A glutamate on a strand stands out among the aromatic and aliphatic side chains of this binding site, which belongs to an AraC effector-binding domain-containing protein from Desulfovibrio. All structures and binding outcomes described here are computed, not measured.

Target sequence: MSEFNVTIVEYPAKRLTGIKARSNMAKAQEDCPALWQRFYPNYEKVMPTAAYGVTVMINAEDFDYWAAVEDKDGRLPADLEHVDIPAGKYAVCNVPSLAKIGEAYMFVFQNWLASQQAYAYNEQSPCFELYPPHWSPEKPFEIYVAIKG

Starting minibinder, 64 residues: MTRREAKRVIEEIERDAEEEARRIRESGNPSPELRALLRNLYIHVGIFYEMYRGEIHEFGLKED

A model of the two together, with the target as the first chain:
Amino acid sequence: MSEFNVTIVEYPAKRLTGIKARSNMAKAQEDCPALWQRFYPNYEKVMPTAAYGVTVMINAEDFDYWAAVEDKDGRLPADLEHVDIPAGKYAVCNVPSLAKIGEAYMFVFQNWLASQQAYAYNEQSPCFELYPPHWSPEKPFEIYVAIKG
Amino acid sequence: MTRREAKRVIEEIERDAEEEARRIRESGNPSPELRALLRNLYIHVGIFYEMYRGEIHEFGLKED
Repeated sequence: MSEFNVTIVEYPAKRLTGIKARSNMAKAQEDCPALWQRFYPNYEKVMPTAAYGVTVMINAEDFDYWAAVEDKDGRLPADLEHVDIPAGKYAVCNVPSLAKIGEAYMFVFQNWLASQQAYAYNEQSPCFELYPPHWSPEKPFEIYVAIKG
Repeated sequence: MTRREAKRVIEEIERDAEEEARRIRESGNPSPELRALLRNLYIHVGIFYEMYRGEIHEFGLKED
């Protein structure tokens, strides 16, 4: 039995507030690492709250990666940017700890998607991680992969 | 978590990403799923490294 479980959810539209790094696969390991450290002063103002890492495709090669939160009370500076998670269907995979994130992505894209025919990957919508409030790397979190079907 | 353990996890993710990168180079016309997988592996190698490096500095992970 796999240590990963995938559920299908109908996720509501959400507007998130944060910062982004524009990158591509050739530069991602260089461009993305400091993003969360740069966001932390803003995240600190709204903690404890869930945090989101959102990947939005710009074209076939380029994407924006976002560190963001739902700023319901408008406590973050007005000059931060916004990213929208569209309403729709997502395959949600529980990840037992940060150390398992690579295996979780491999499970969803290589095993789960191949094991059924009802749903396909929706490349037109974002993928994201959802880190619950009070999260630390030893604690579980979720990855969301947009699907259609 | 020790620094050695954190390094092993990062190296494992990097190894998986390189294997998928090789599959993309060899496939000629990789599927959107394979491209998305590789993209997420590369993003998270970098992010994982930064998150663990931040914790390592803050918590003073032990060298073995």

That glutamate, the target's Glu129, forms a hydrogen bond with His44 on the binder's second helix. This helix supplies most of the starting interface, while the first lies beside the target's Ala99, Met106 and Gln110. Each step makes several replacements in the current lead, which is initially the starting design.

The first step pairs E33K with A36M and is predicted to weaken binding greatly. Both original residues, early in the second helix, rest against the target's Tyr121, and Ala36 also meets its Phe109. Methionine may need more room than these rings allow, although the charge reversal could also matter. The variant cannot be placed reliably, so its contacts are unknown.

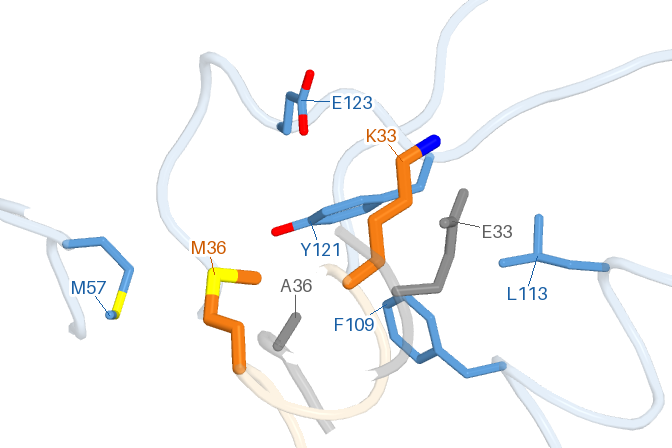
A36M and E33K near the target's Phe109 and Tyr121, with old side chains gray, new ones orange and target residues blue. Each close-up shows one of several predicted models, with close polar atoms joined by dashes; the discussion ignores those that don't recur across predictions.

With L37G and R39A, predicted binding falls sharply. The binder's Leu37 lies against the target's Tyr105, Met106, Phe109 and Gln110, while Arg39 runs along the target's Met25, Met57 and Phe63 and hydrogen-bonds to its Tyr121. No dependable complex emerges, plausibly because both replacements remove packing surface and glycine also destabilizes helices.

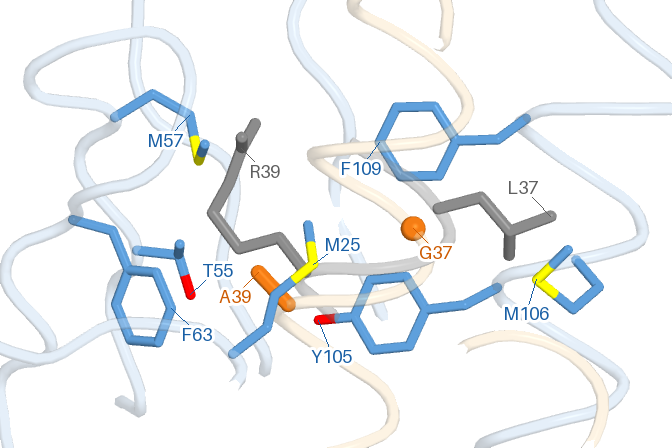
R39A and L37G beside the target's Met57, Phe63, Tyr105 and Phe109.

Combining V9I, I13V, R35V and I43F is expected to weaken binding severely. Of these binder positions, Ile43 is the most engaged, fitting against the target's Thr55, Phe63 and Tyr65. Val9 touches the target's Ala99, and the other two make little or no contact. A phenyl ring may crowd position 43, but the variant's placement is too uncertain to confirm this.

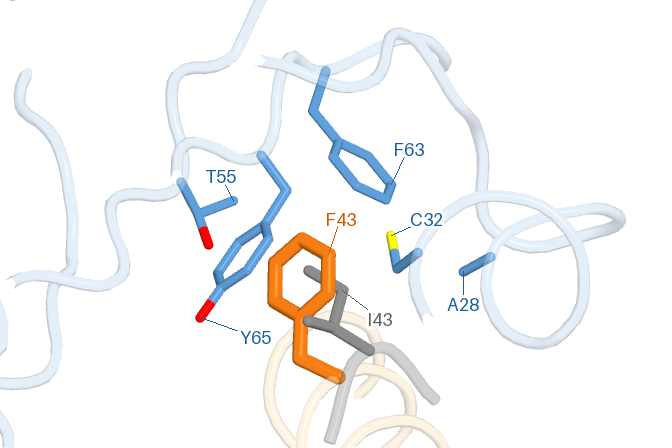
I43F, overlaid on the earlier design's pose, with the target's Thr55, Phe63 and Tyr65.

The replacements L37Y and E55L give much weaker predicted binding. The binder's Glu55 is a loop residue with no lasting target contact, which directs suspicion to position 37. Tyrosine is longer and more polar than leucine and may fit poorly beside the target's Tyr105 and Phe109, though its contacts cannot be established.

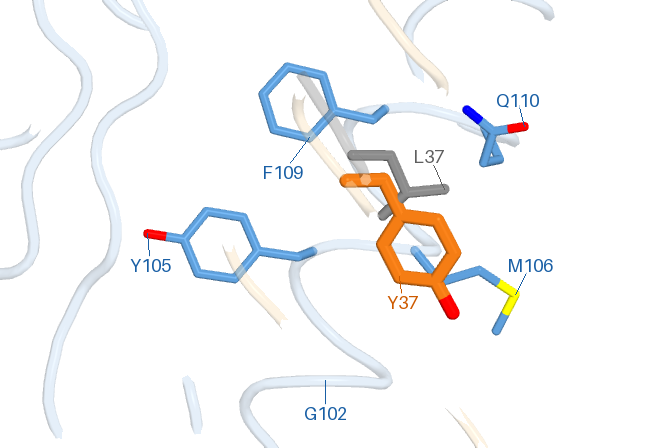
L37Y among the target's Tyr105, Met106, Phe109 and Gln110.

A step comprising R35V, A36D, F48Q and Y52H is predicted to weaken binding greatly, and it yields no trustworthy arrangement. Aspartate brings charge to where alanine meets the target's Phe109 and Tyr121, and glutamine brings an amide to where phenylalanine covers the target's Leu98 and Ala99. Either could be costly, since burying a polar group strips it of water.

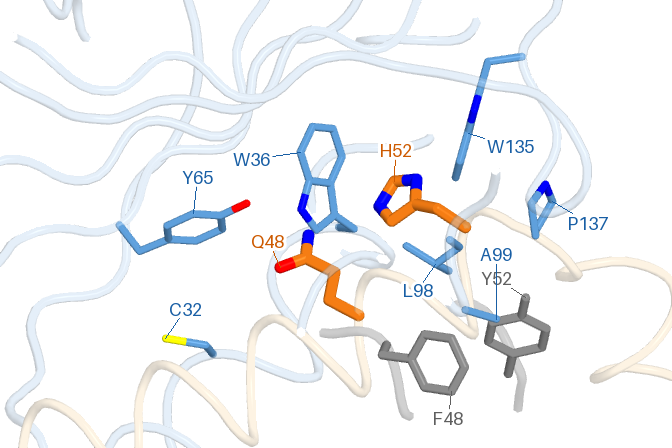
F48Q and Y52H, overlaid on the earlier design's pose, near the target's Leu98, Ala99 and Pro137.

Modelled binding is far weaker after P32H and E50Q. The binder's Pro32 starts the second helix against the target's Tyr121 and Glu123, and Glu50, near the other end, touches the target's Pro33 and Ala34. Losing a compact ring well suited to starting a helix may be the greater disturbance, but no reliable structure settles the matter.

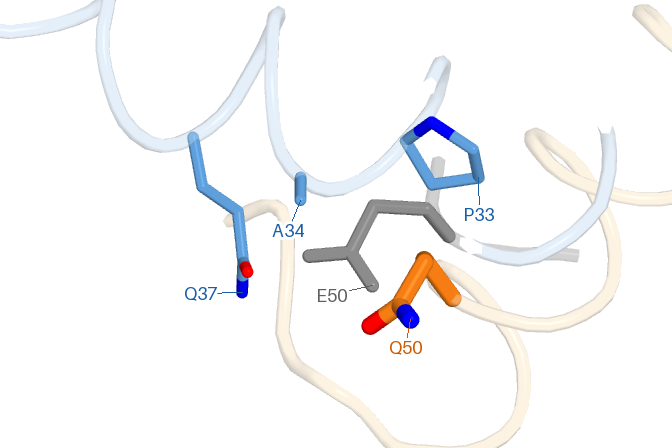
E50Q beside the target's Pro33, Ala34 and Gln37.

Together, A36Y and F48E are expected to weaken binding drastically. One puts a large ring where a methyl group meets the target's Phe109 and Tyr121, and the other puts a carboxylate where the target offers nonpolar Leu98. With the new contacts uncertain, crowding and charge burial are both plausible causes.

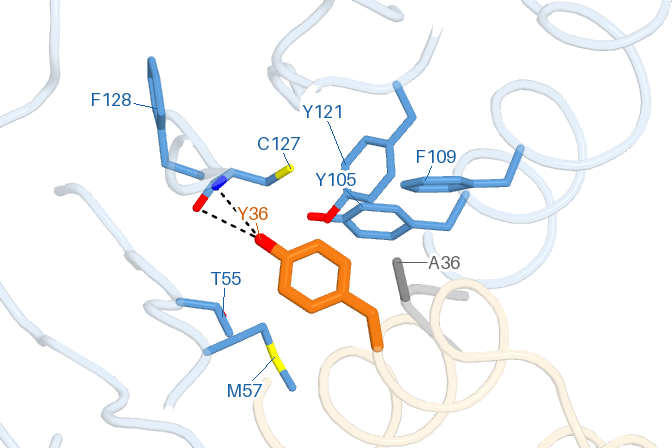
A36Y with the target's Tyr105, Phe109 and Tyr121.

The set E33Y, R39L, H44N and E55I brings a large predicted loss of binding and no well-defined complex. In the current lead, His44 nestles against the target's Ile101 and Tyr105 while bonding to its Glu129. Asparagine may be too short to do the same, and leucine at position 39 has no polar group. Their effects cannot be separated from those of the other replacements.

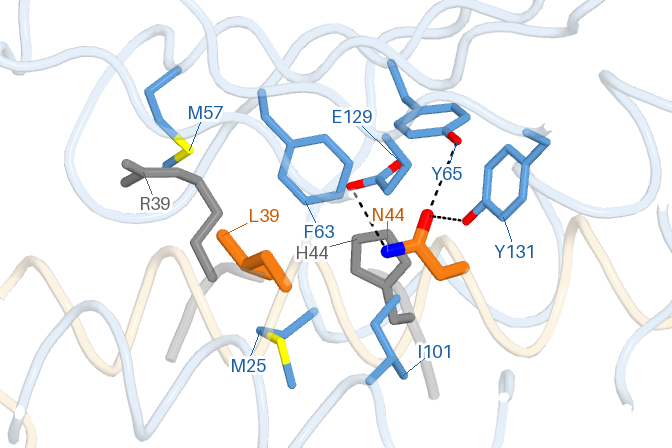
H44N and R39L near the target's Met57, Phe63, Ile101 and Glu129.

Pairing Y42S with I47V is predicted to weaken binding severely. The binder's Tyr42 covers the target's Met25 and Gln29, and Ile47 reaches the target's Cys32, Trp36 and Tyr65. Both side chains shrink, so lost packing is a reasonable inference, although the variant finds no convincing position.

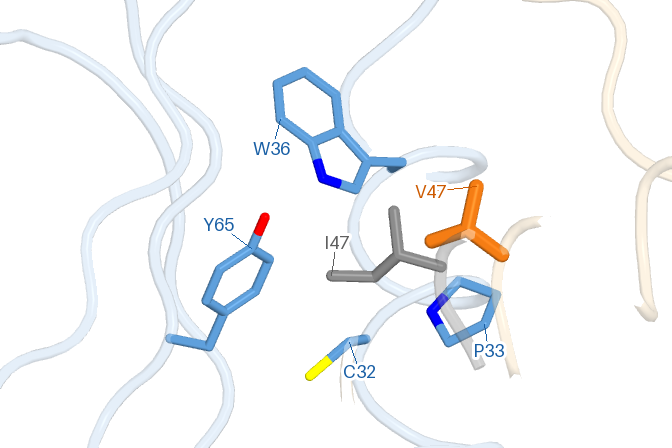
I47V facing the target's Cys32, Trp36 and Tyr65.

When I47V is instead joined by E12Y, predicted binding is again far weaker and the placement unreliable. Removing the binder's Glu12 should relieve repulsion from the target's nearby Glu103, yet no benefit shows. The shared valine suggests that isoleucine's extra carbon matters, though neither step tests it alone.

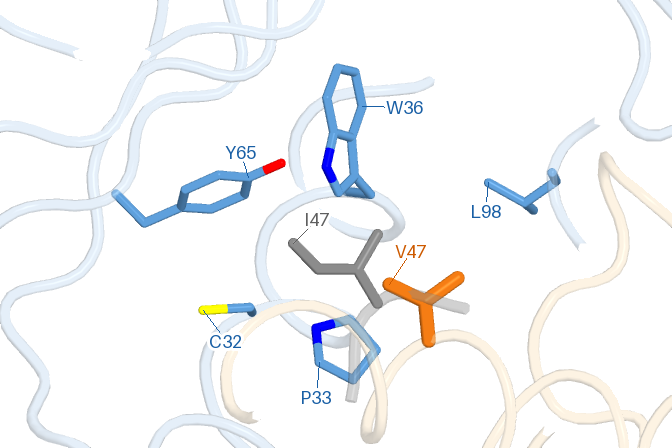
I47V with the target's Cys32, Pro33, Trp36, Tyr65 and Leu98.

Introducing V9I, R39V, L41E and G46H weakens computed binding greatly. The binder's Leu41 lies over the target's Gly102, where a carboxylate would probably be poorly solvated. Histidine adds bulk where Gly46 grazes the target's Gln29 and Pro33, and valine is a weaker helix former than arginine. Without a credible complex, any of these remains a possible cause.

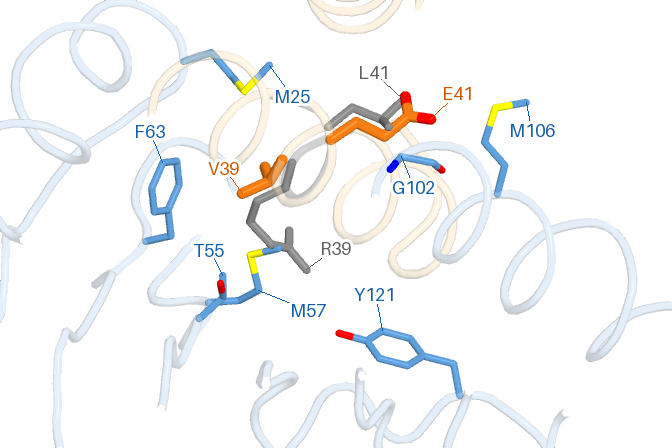
R39V and L41E near the target's Met57, Phe63, Gly102 and Met106.

The pair G46K and Y52A is predicted to weaken binding. Lysine now makes fuller contact with the target's Gln29 and Pro33, and alanine brushes its Pro137, whereas Tyr52 has no stable partner on the target. These contacts do not explain the loss, and the starting design remains the current lead.

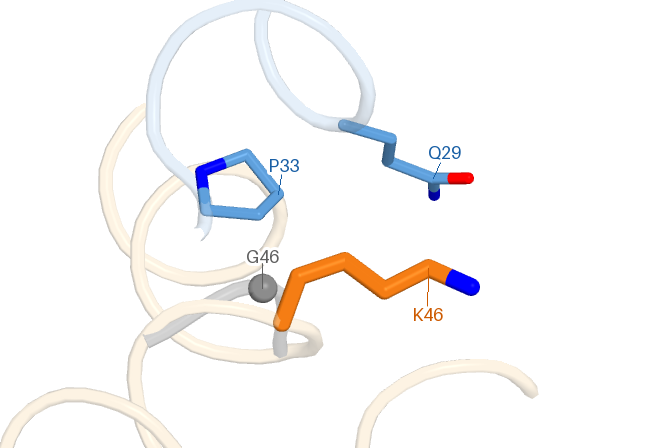
G46K beside the target's Gln29 and Pro33.

The pair V45I and H57P is predicted to strengthen binding. Isoleucine keeps valine's contact with the target's Gln29, and the binder's loop position 57 has no persistent contact before or after. The cause is therefore not evident at the interface. Isoleucine may suit the helix better, or proline may restrain the loop. Both replacements enter the current lead.

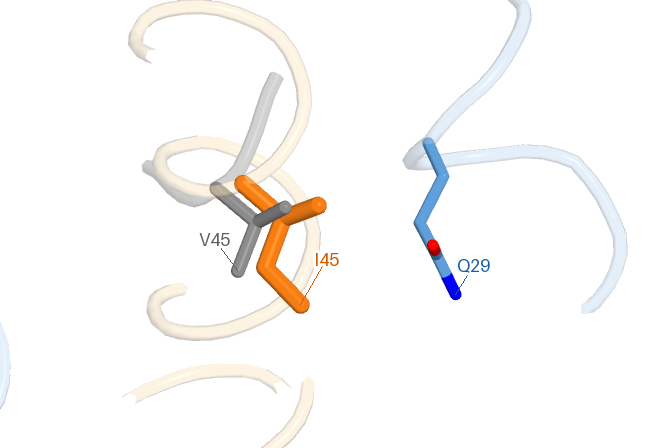
V45I beside the target's Gln29.

With E20V and F48L, modelled binding strengthens. On the first helix, Glu20 gives up a hydrogen bond to the target's Gln110, and valine settles against the target's Met106. The binder's Arg23 now bonds to Gln110 instead, while Leu48 preserves contact with the target's Leu98. Adding nonpolar packing while keeping the glutamine paired may account for the gain. Both replacements are carried forward.

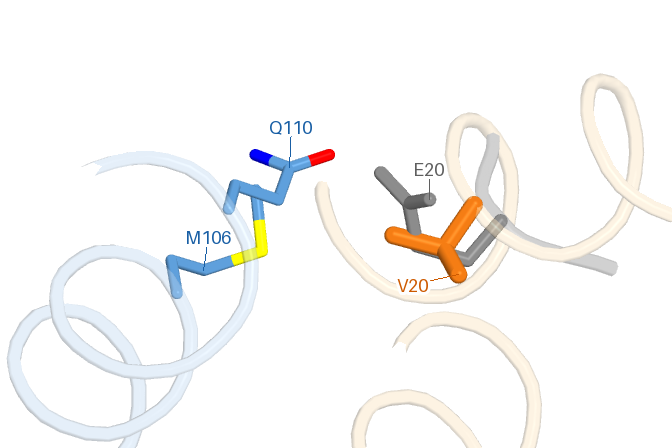
E20V with the target's Met106 and Gln110.

Making R23Y and R39P is expected to weaken binding greatly. Tyrosine loses the bond to the target's Gln110. Proline still touches the target's Met25, Met57 and Phe63, but it lacks a backbone amide hydrogen and may distort the middle of the helix. Elsewhere, the binder's Met1, Glu50 and Ile56 lose interactions, which a new bond from its Asn40 to the target's Thr55 apparently cannot offset.

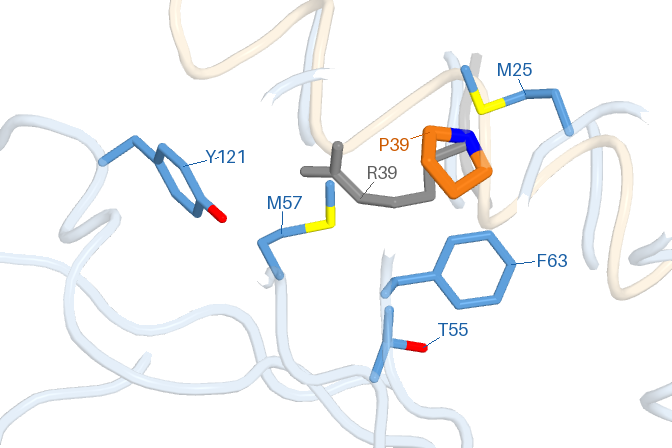
R39P among the target's Met25, Thr55, Met57 and Phe63.

Predicted binding is essentially unchanged by Y42V and E50M. Valine retains contact with the target's Met25 and Gln29, suggesting that a ring is dispensable here. Methionine forfeits glutamate's hydrogen bond to the backbone of the target's Ala34 but lies along its Pro33 and Gln37. Gains and losses may cancel, and the current lead is retained.

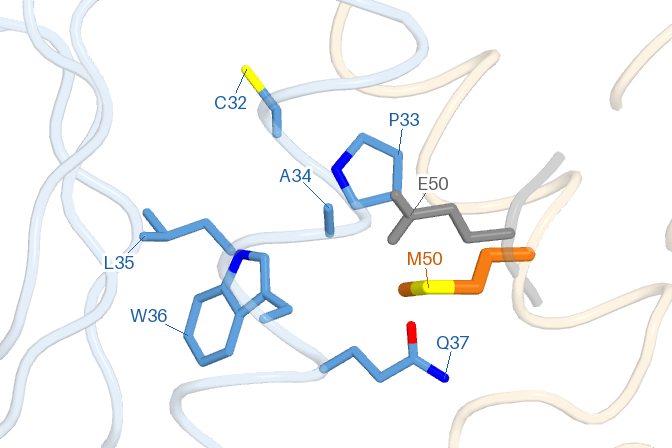
E50M near the target's Pro33, Ala34 and Gln37.

The combination of E14S, L37K, R39D and E55Q is predicted to weaken binding drastically, leaving no reliable complex. Binder positions 14 and 55 have little or no contact to lose. The likelier problem is that lysine and aspartate bring charge close to the target's hydrophobic patches around Phe109 and Met57, respectively.

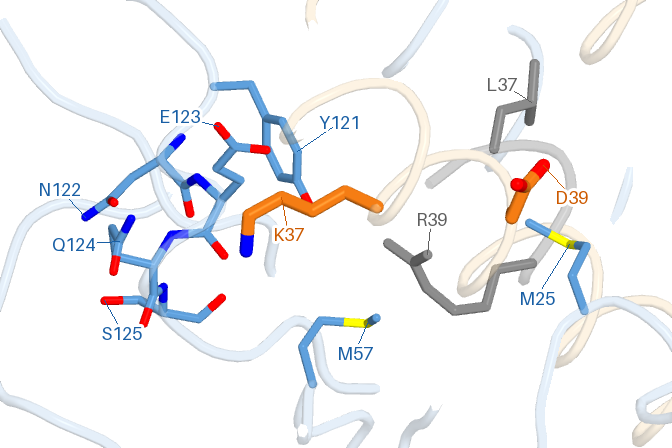
L37K and R39D, overlaid on the earlier design's pose, with the target's Met25, Met57, Tyr121 and Glu123.

After L34M, R35P, R39S and E58M, computed binding stays about level. Serine still touches the target's Met25, Met57 and Phe63, so arginine is not essential in this setting. The binder's Met34 makes no lasting contact, Pro35 meets the target's Ala60, and Met58 extends a loop contact with the target's Tyr40 to its Trp36 and Tyr43. These additions may balance losses elsewhere, including the bond to the target's Ala34. None of the replacements is kept.

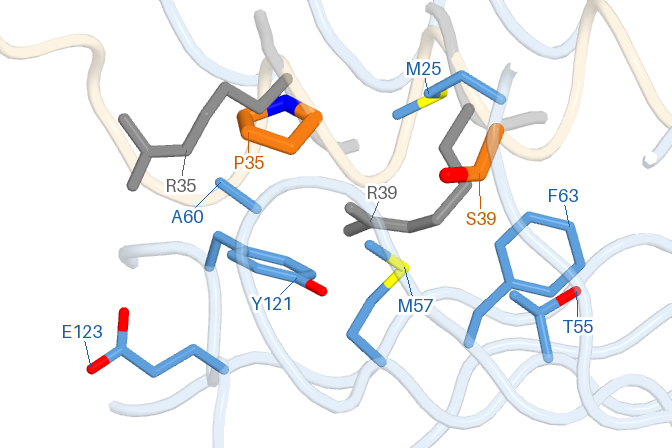
R39S and R35P near the target's Met25, Met57, Ala60 and Phe63.

A step combining L48F, E50S, E58V and G60P is predicted to strengthen binding. The restored Phe48 contacts the target's Leu98 and Ile101, and Ser50 hydrogen-bonds to the target's Gln37 in place of glutamate's bond to Ala34. In the binder's loop, Val58 lies against the target's Trp36, Tyr40 and Tyr43, Pro60 meets the target's Pro137, and the unchanged Phe59 reaches the target's Tyr131. A stiffer, less polar loop plausibly suits this aromatic surface, though no single replacement can be credited. All four are kept.

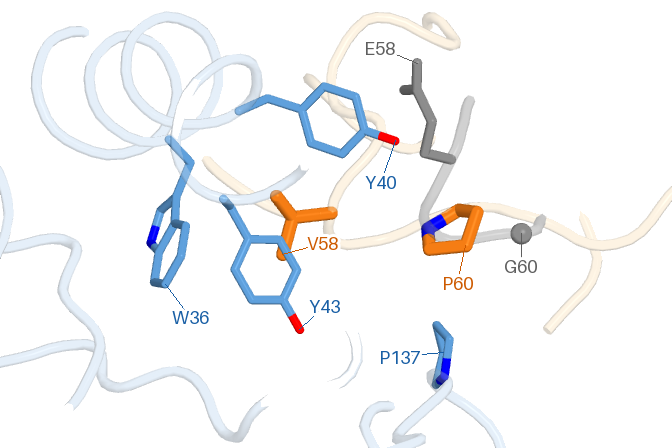
E58V and G60P, with the old binder overlaid on the new pose, beside the target's Trp36, Tyr40, Tyr43 and Pro137.

This variant is the best of the series, with much stronger predicted binding than the start and a confidently modelled interface. Its net replacements are E20V, V45I, E50S, H57P, E58V and G60P.

Final sequence: MTRREAKRVIEEIERDAEEVARRIRESGNPSPELRALLRNLYIHIGIFYSMYRGEIPVFPLKED

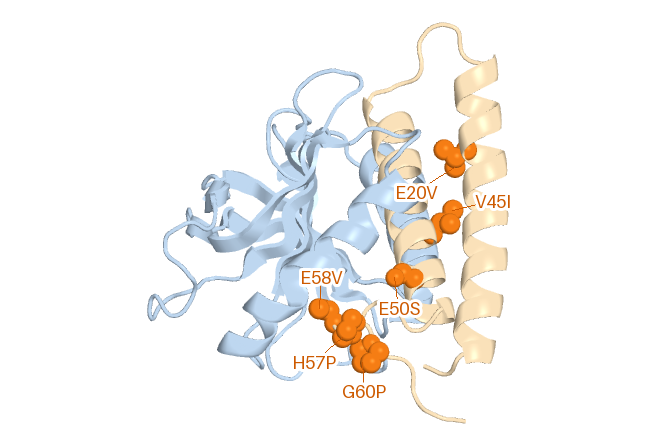
The final complex, with the target pale blue, the binder pale orange and side chains that differ from the start as orange spheres.

The predictions favor a binder whose second helix presents closely fitted, mostly nonpolar side chains. These are a small Ala36 against the target's Phe109 and Tyr121, Leu37 against its Tyr105 and Met106, Leu41 over its Gly102, Ile43 and Ile47 toward its Phe63 and Trp36, and phenylalanine or leucine at position 48 over its Leu98. Polar groups in the best design have specific partners: the binder's His44, Asn40, Arg23 and Ser50 bond to the target's Glu129, Tyr105, Gln110 and Gln37, respectively.

Around this core, the predictions favor valine at binder position 20, isoleucine at 45, and a proline-containing loop with a hydrophobic residue at 58 facing the target's Trp36, Tyr40 and Tyr43. Binder positions 42 and 50 accept some variety, and 39 accommodates arginine or, in one combination, serine. Because replacements always come in groups, the cautions are inferences too: avoid bulk or charge at 36, glycine, tyrosine or lysine at 37, a ring at 43, polar residues at 41 and 48, shorter side chains at 44 and 47, and proline in the middle of the binding helix.